# Exploring a minibinder against a HigB family toxin

Let's begin with the surface our binder covers on its target, a HigB family toxin from Enterobacterales. It takes in the toxin's N-terminal segment, a neighboring turn and strand, and one side of a helix.

Here is the target: MAMMVTNTKLIAEYSKKHNQASGALRSWLDETKRANWSNFHDIRASYRHADYVDGLVIFNINGNNHRLVVEVQYVGKYVVVKWIGTHAEYDKKNRKGGFKL

And here is the 93-residue starting minibinder: MSKKLTKKEEIAQIIYRLIQLMKHNGFMEDLSPEEREDLASGYKVDKNGIAVIPNEKKVFKNLKVIKKFVDTVDDEEEKKELLKDYKKLKKAQ

Here is the predicted structure of the unmutated complex.
Amino acid sequence: MAMMVTNTKLIAEYSKKHNQASGALRSWLDETKRANWSNFHDIRASYRHADYVDGLVIFNINGNNHRLVVEVQYVGKYVVVKWIGTHAEYDKKNRKGGFKL
Amino acid sequence: MSKKLTKKEEIAQIIYRLIQLMKHNGFMEDLSPEEREDLASGYKVDKNGIAVIPNEKKVFKNLKVIKKFVDTVDDEEEKKELLKDYKKLKKAQ
Repeated sequence: MAMMVTNTKLIAEYSKKHNQASGALRSWLDETKRANWSNFHDIRASYRHADYVDGLVIFNINGNNHRLVVEVQYVGKYVVVKWIGTHAEYDKKNRKGGFKL
Repeated sequence: MSKKLTKKEEIAQIIYRLIQLMKHNGFMEDLSPEEREDLASGYKVDKNGIAVIPNEKKVFKNLKVIKKFVDTVDDEEEKKELLKDYKKLKKAQ
């Protein structure tokens, strides 16, 4: 069963403000909707630089320019977009104790 | 990796996903106690990570409630995907 992605309005809004990321975010979204992830290893097979931190998966978008943070529910086959921002915004948030989820 | 779910297993996974999304969106709080019990308590996860729905009849009794949830979704692409799931359940009952 393929993954369903929710809360995608965050991606849409970020893409409007950061046009250079829009193509990569669309590709990530399309690829994820076709994926069937059973565990984090399956994610790393497709996204070798993805990180797992505190129950969240962090993707690098457009190289190291943007970070996409999601929750993945492997049994239900769905992904919840939690946050997206620039690398600098991610580092600042991470220094303040990470994501409050 | 290429193992296909049976029709029954696919329906169970769809039921599980819809119920979990209803929970995550706070929709379960809008339900009657009977509706909530029917939808919230009827699943297990087997050793292979596949959802098992012990009492599918209770879920099918509440398809109108599930449709109400789908109708509340703001994003049109997300709603379209959820409608595909709903239609599979409706056909399977």

Every structure and binding outcome we discuss comes from computation, not measurement. We compare each mutant with the working design, meaning the best one so far. Substitutions are always in the binder.

## R17Y

R17, in the binder's first helix, touches target M1, M4, G76 and Y78 and hydrogen-bonds to the backbone of A2 and K77. With tyrosine, predicted binding is greatly reduced. The mutant cannot be placed reliably, perhaps because tyrosine cannot reproduce arginine's spread of hydrogen-bond donors.

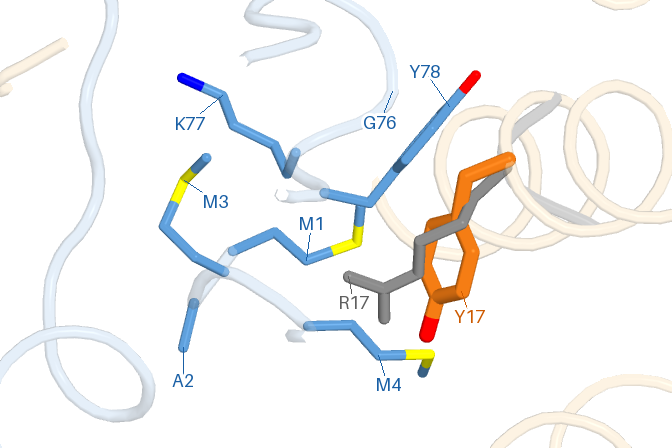
R17Y is overlaid on the earlier pose near target A2 and K77, with the old side chain gray, the new one orange and target residues blue. The close-ups each come from a single predicted structure, whose polar contacts are dashed; the description keeps to bonds found in a majority of the models.

## E81D

E81, in the fourth helix, only grazes target M4. Shortening it to aspartate is predicted to stabilize the complex greatly. D81 rests against M4 and forms a salt bridge with target K33, suggesting that the shorter chain positions its charge better. We carry E81D forward.

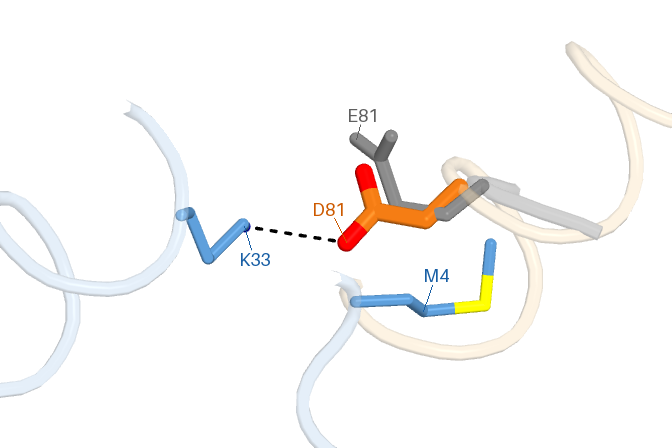
E81D is shown with target M4 and K33.

## E77F

On the same helix, E77 forms salt bridges with target R26 and K33, while lying near the target's negatively charged D30. Phenylalanine here is strongly disfavored by the calculation. The ring merely brushes K33, and losing the salt bridges probably outweighs any relief from repulsion.

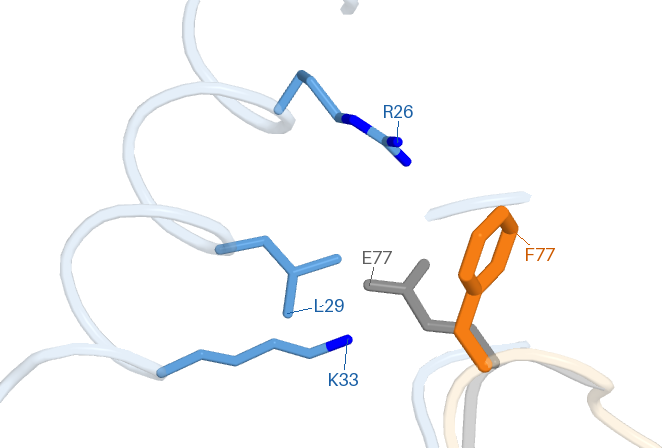
E77F is shown with target R26, L29 and K33.

## E77G

Now glycine replaces E77, removing the side chain that pairs with target R26 and K33. Predicted affinity is lower. G77 makes no lasting contact with the target, so lost charge pairing is again the likely cause.

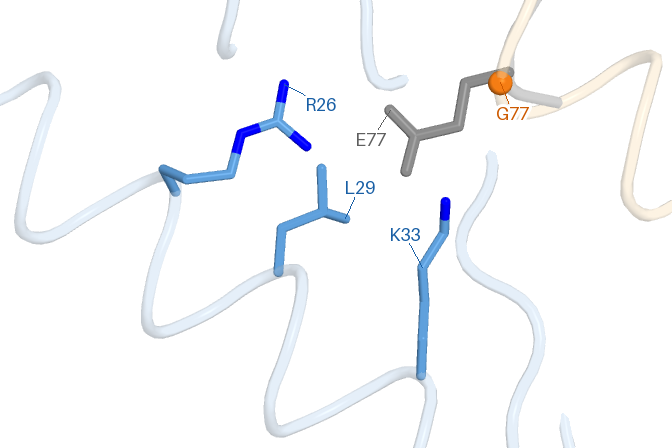
E77G appears beside target R26, L29 and K33.

## R17Q

Back at R17, glutamine replaces the arginine that bonds to the target backbone at A2 and K77. Predicted binding is sharply reduced, and no dependable arrangement of the complex emerges. Glutamine can donate hydrogen bonds, but may lack the necessary reach or charge.

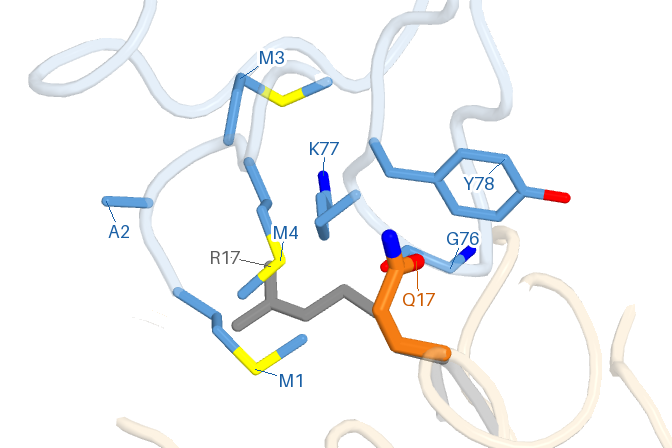
R17Q is overlaid on the earlier pose near target A2, M4 and K77.

## E77Y

What about tyrosine in place of E77, the partner of target R26 and K33? This is predicted to destabilize the complex considerably. Y77 only skims K33; a neutral hydroxyl apparently cannot stand in for a carboxylate.

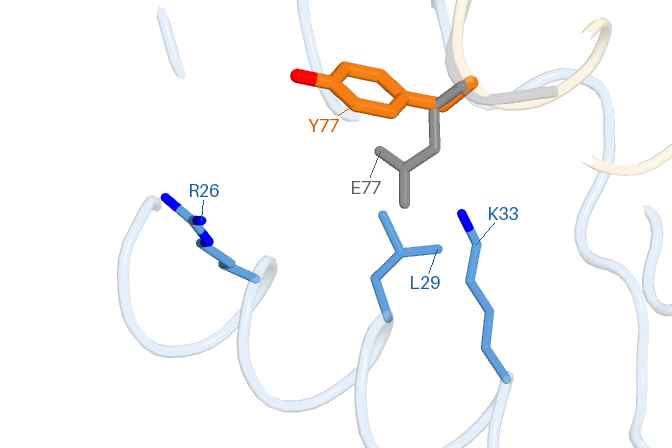
E77Y is shown with target R26, L29 and K33.

## E77D

Aspartate keeps the charge that E77 offers target R26 and K33, on a shorter chain. Predicted affinity is lower. D77 hardly reaches K33 and both salt bridges disappear, although binder D75 gains a hydrogen bond to target T8. Length seems to matter along with charge.

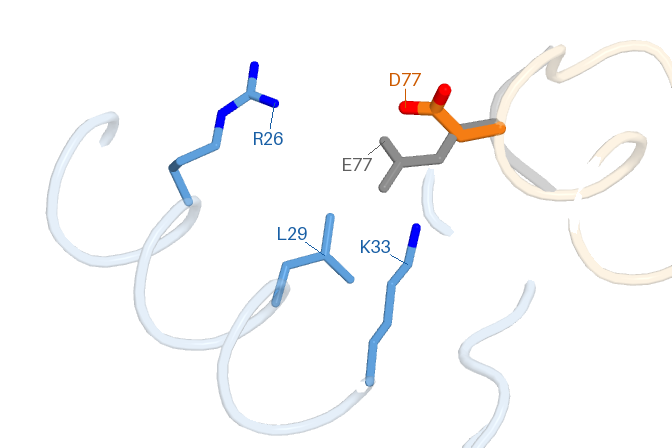
E77D appears beside target R26, L29 and K33.

## Q20N

Q20, in the first helix, lies against target Y78. With the shorter asparagine, predicted binding is reduced. N20 still touches Y78, so the contacts do not explain the difference.

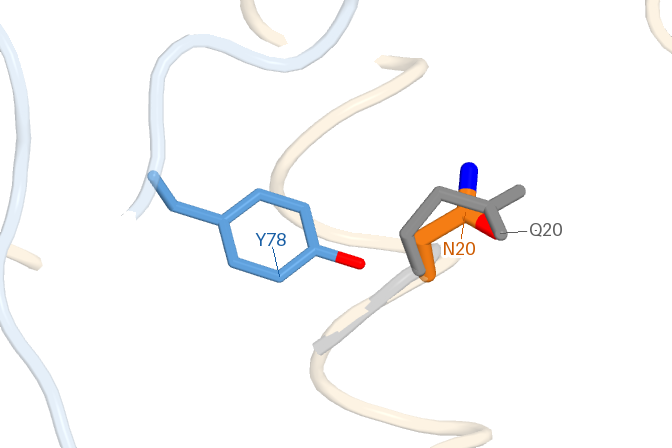
Q20N is shown with target Y78.

## E78R

Binder E78, in the fourth helix, touches target T6 and T8, hydrogen-bonding to the T8 side chain and the backbone of N7 and T8. Arginine is strongly disfavored by the calculation. No reliable pose is found, plausibly because a hydrogen-bond donor now occupies a site suited to an acceptor.

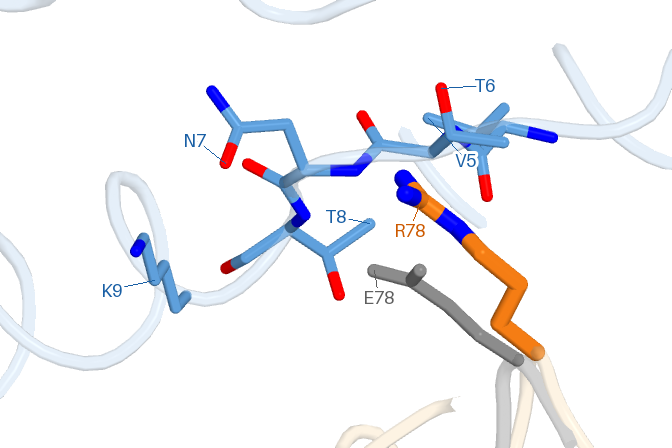
E78R is overlaid on the earlier pose near target T6, N7 and T8.

## E78L

Next, leucine replaces E78, the hydrogen-bonding partner of target N7 and T8. Predicted affinity is much lower. L78 touches target M4 and T6, and binder D75 bonds to T8, but these contacts apparently cannot repay the loss of glutamate's hydrogen bonds.

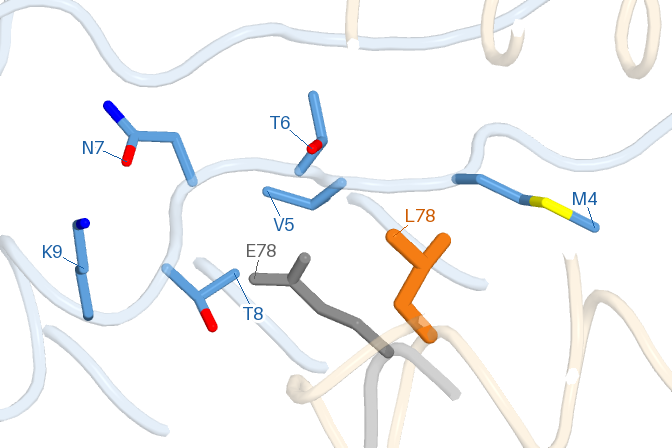
E78L is shown with target M4, T6, N7 and T8.

## G49V

G49, in the binder's second strand, makes glancing contact with target V75. With valine, predicted binding is essentially unchanged. V49 has no persistent target contact, while binder I50 now meets V75. The position seems peripheral, and the working design keeps glycine.

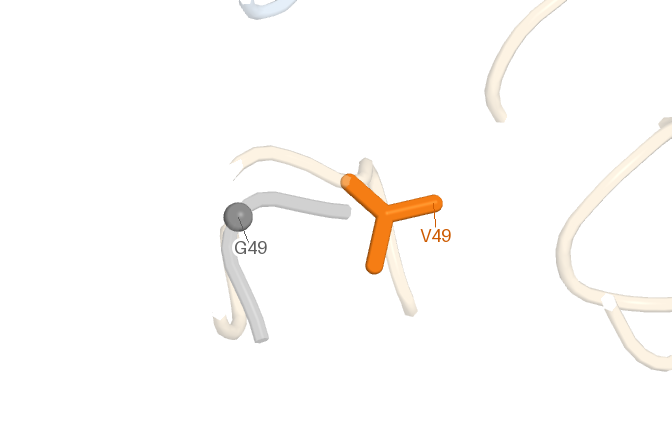
G49V is shown with no target residue close enough to draw.

## H24L

In the working design, H24 in the first helix sits against target V80. With leucine, predicted binding is improved. L24 touches the same valine, so the contacts alone give no explanation, though a nonpolar side chain may suit that neighbor better. H24L joins E81D in the working design.

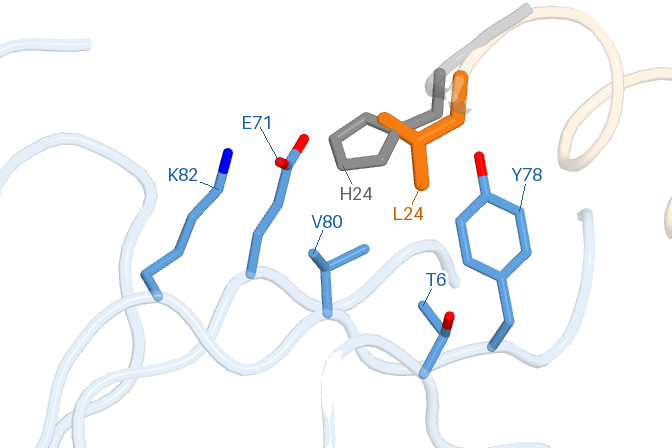
H24L is shown with target Y78, V80 and K82.

## E78D

Binder E78 now hydrogen-bonds to target T6 as well as N7 and T8. Shortening it to aspartate is predicted to destabilize the complex. D78 keeps the bonds to N7 and T8, and binder D75 gains one to T8. The bond to T6 is lost, however, probably for lack of reach.

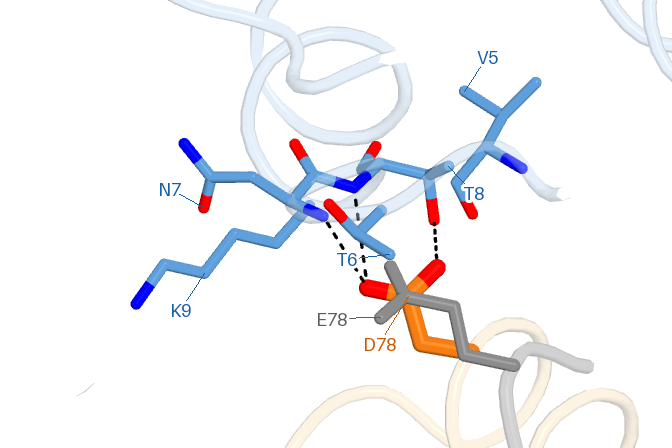
E78D appears beside target T6, N7 and T8.

## R17Q

We revisit glutamine with L24 in place, where R17 still bonds to the backbone of target A2 and K77. Predicted affinity is far lower. The binder shifts, with Q17 bonding to target T6 and Q73 and touching Y78, while binder Q13 and Y16 lose their hold on target V75. Arginine appears to set the position of the whole helix.

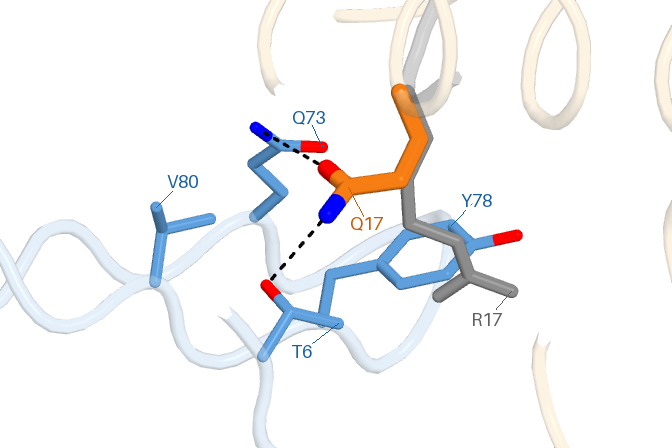
R17Q is shown near target T6, Q73 and Y78, with the old binder overlaid on the mutant's pose.

## R17F

Phenylalanine offers a ring where R17 lies along target M1, M4, G76 and Y78. The calculation strongly disfavors it. The pose moves again: F17 meets target M4, T6, Y78 and V80, and binder Q13 and Y16 let go of target V75. Nonpolar contact seems no substitute for arginine's backbone bonds.

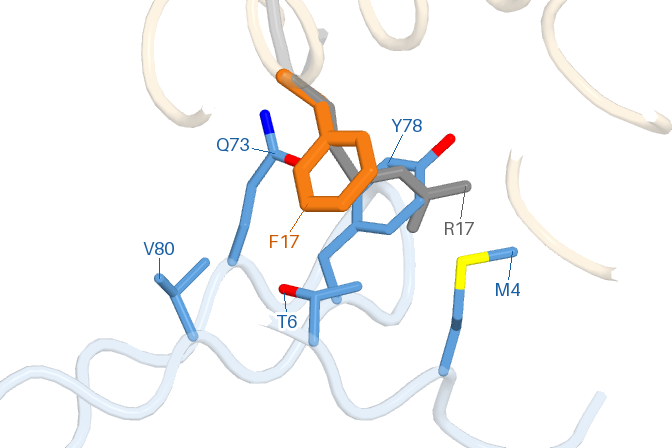
R17F is shown near target M4, T6, Y78 and V80, with the old binder overlaid on the mutant's pose.

## Q20I

Isoleucine now replaces Q20 beside target Y78. Predicted binding is greatly reduced. I20 still touches that ring, but binder L21 loses target Y78 and binder L24 loses target V80. Branching close to the backbone may disturb how this helix seats.

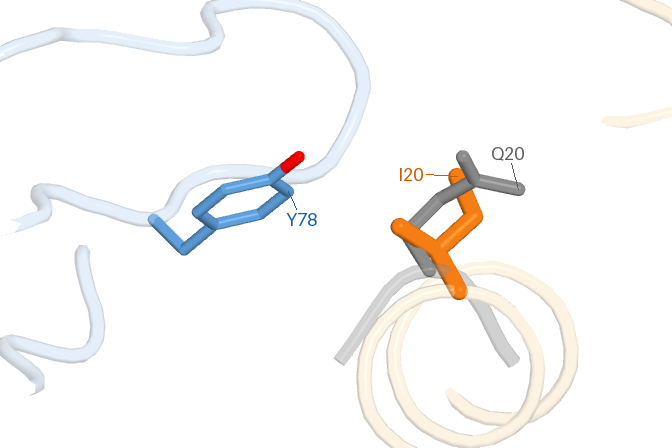
Q20I is shown with target Y78.

## Q13T

Q13, in the first helix, touches target M1 and hydrogen-bonds to the backbone of target V75. With threonine, predicted affinity is higher. T13 gives up that bond but nestles against target M1, G76 and K77, and M1 now meets binder L5 and I14 instead of R17. A closer fit probably outweighs the lost bond, and we carry Q13T forward.

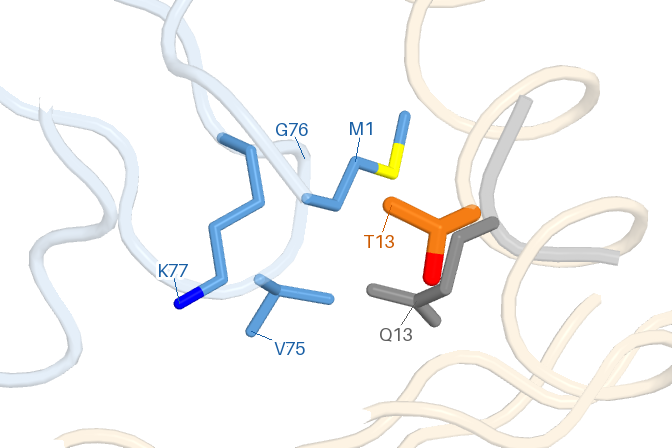
Q13T is shown with target M1, V75, G76 and K77.

## E78A

Alanine removes the carboxylate through which binder E78 bonds to target T6, N7 and T8. This is predicted to destabilize the complex greatly. A78 touches only T6, and binder R17 loses its bond to target A2. Binder D75 takes up hydrogen bonds to N7 and T8, but apparently cannot replace the glutamate.

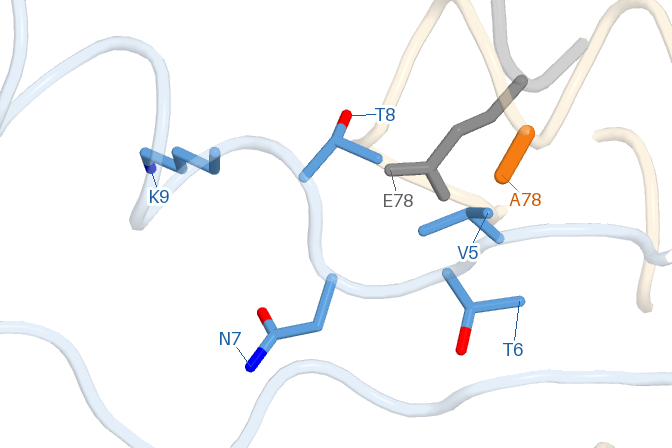
E78A appears beside target T6, N7 and T8.

## Q13T/H24L/E81D

The best design overall carries Q13T/H24L/E81D. Its predicted binding is greatly improved over the start, and its interface is modelled with confidence.

Here is its sequence: MSKKLTKKEEIATIIYRLIQLMKLNGFMEDLSPEEREDLASGYKVDKNGIAVIPNEKKVFKNLKVIKKFVDTVDDEEEKKDLLKDYKKLKKAQ

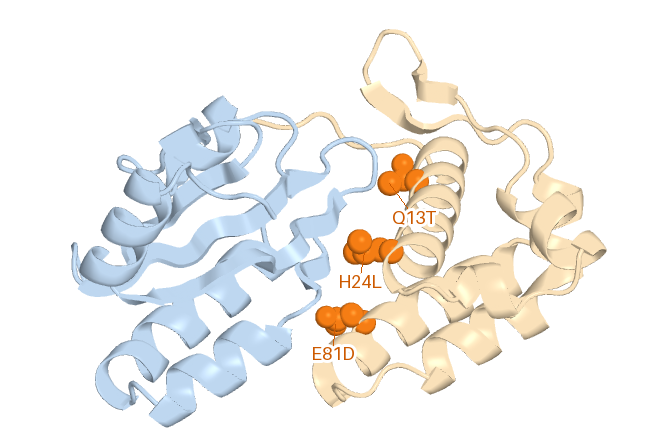
The whole final complex has the target in pale blue and the binder in pale orange, with the Q13T/H24L/E81D side chains as orange spheres.

So what does this target want? On the binder's first helix, the predictions favor arginine at 17, reaching the target backbone at A2 and K77. Around it, they favor a compact threonine at 13, glutamine at 20 beside target Y78, and a nonpolar leucine at 24 against target V80.

On the fourth helix, they favor acidic side chains of particular lengths. Glutamate at 77 reaches target R26 and K33, glutamate at 78 hydrogen-bonds to target T6, N7 and T8, and the shorter aspartate at 81 pairs with K33.

The predictions argue against aromatic rings at binder positions 17 and 77, glutamine at 17, asparagine or isoleucine at 20, and shortening either glutamate or giving up its negative charge.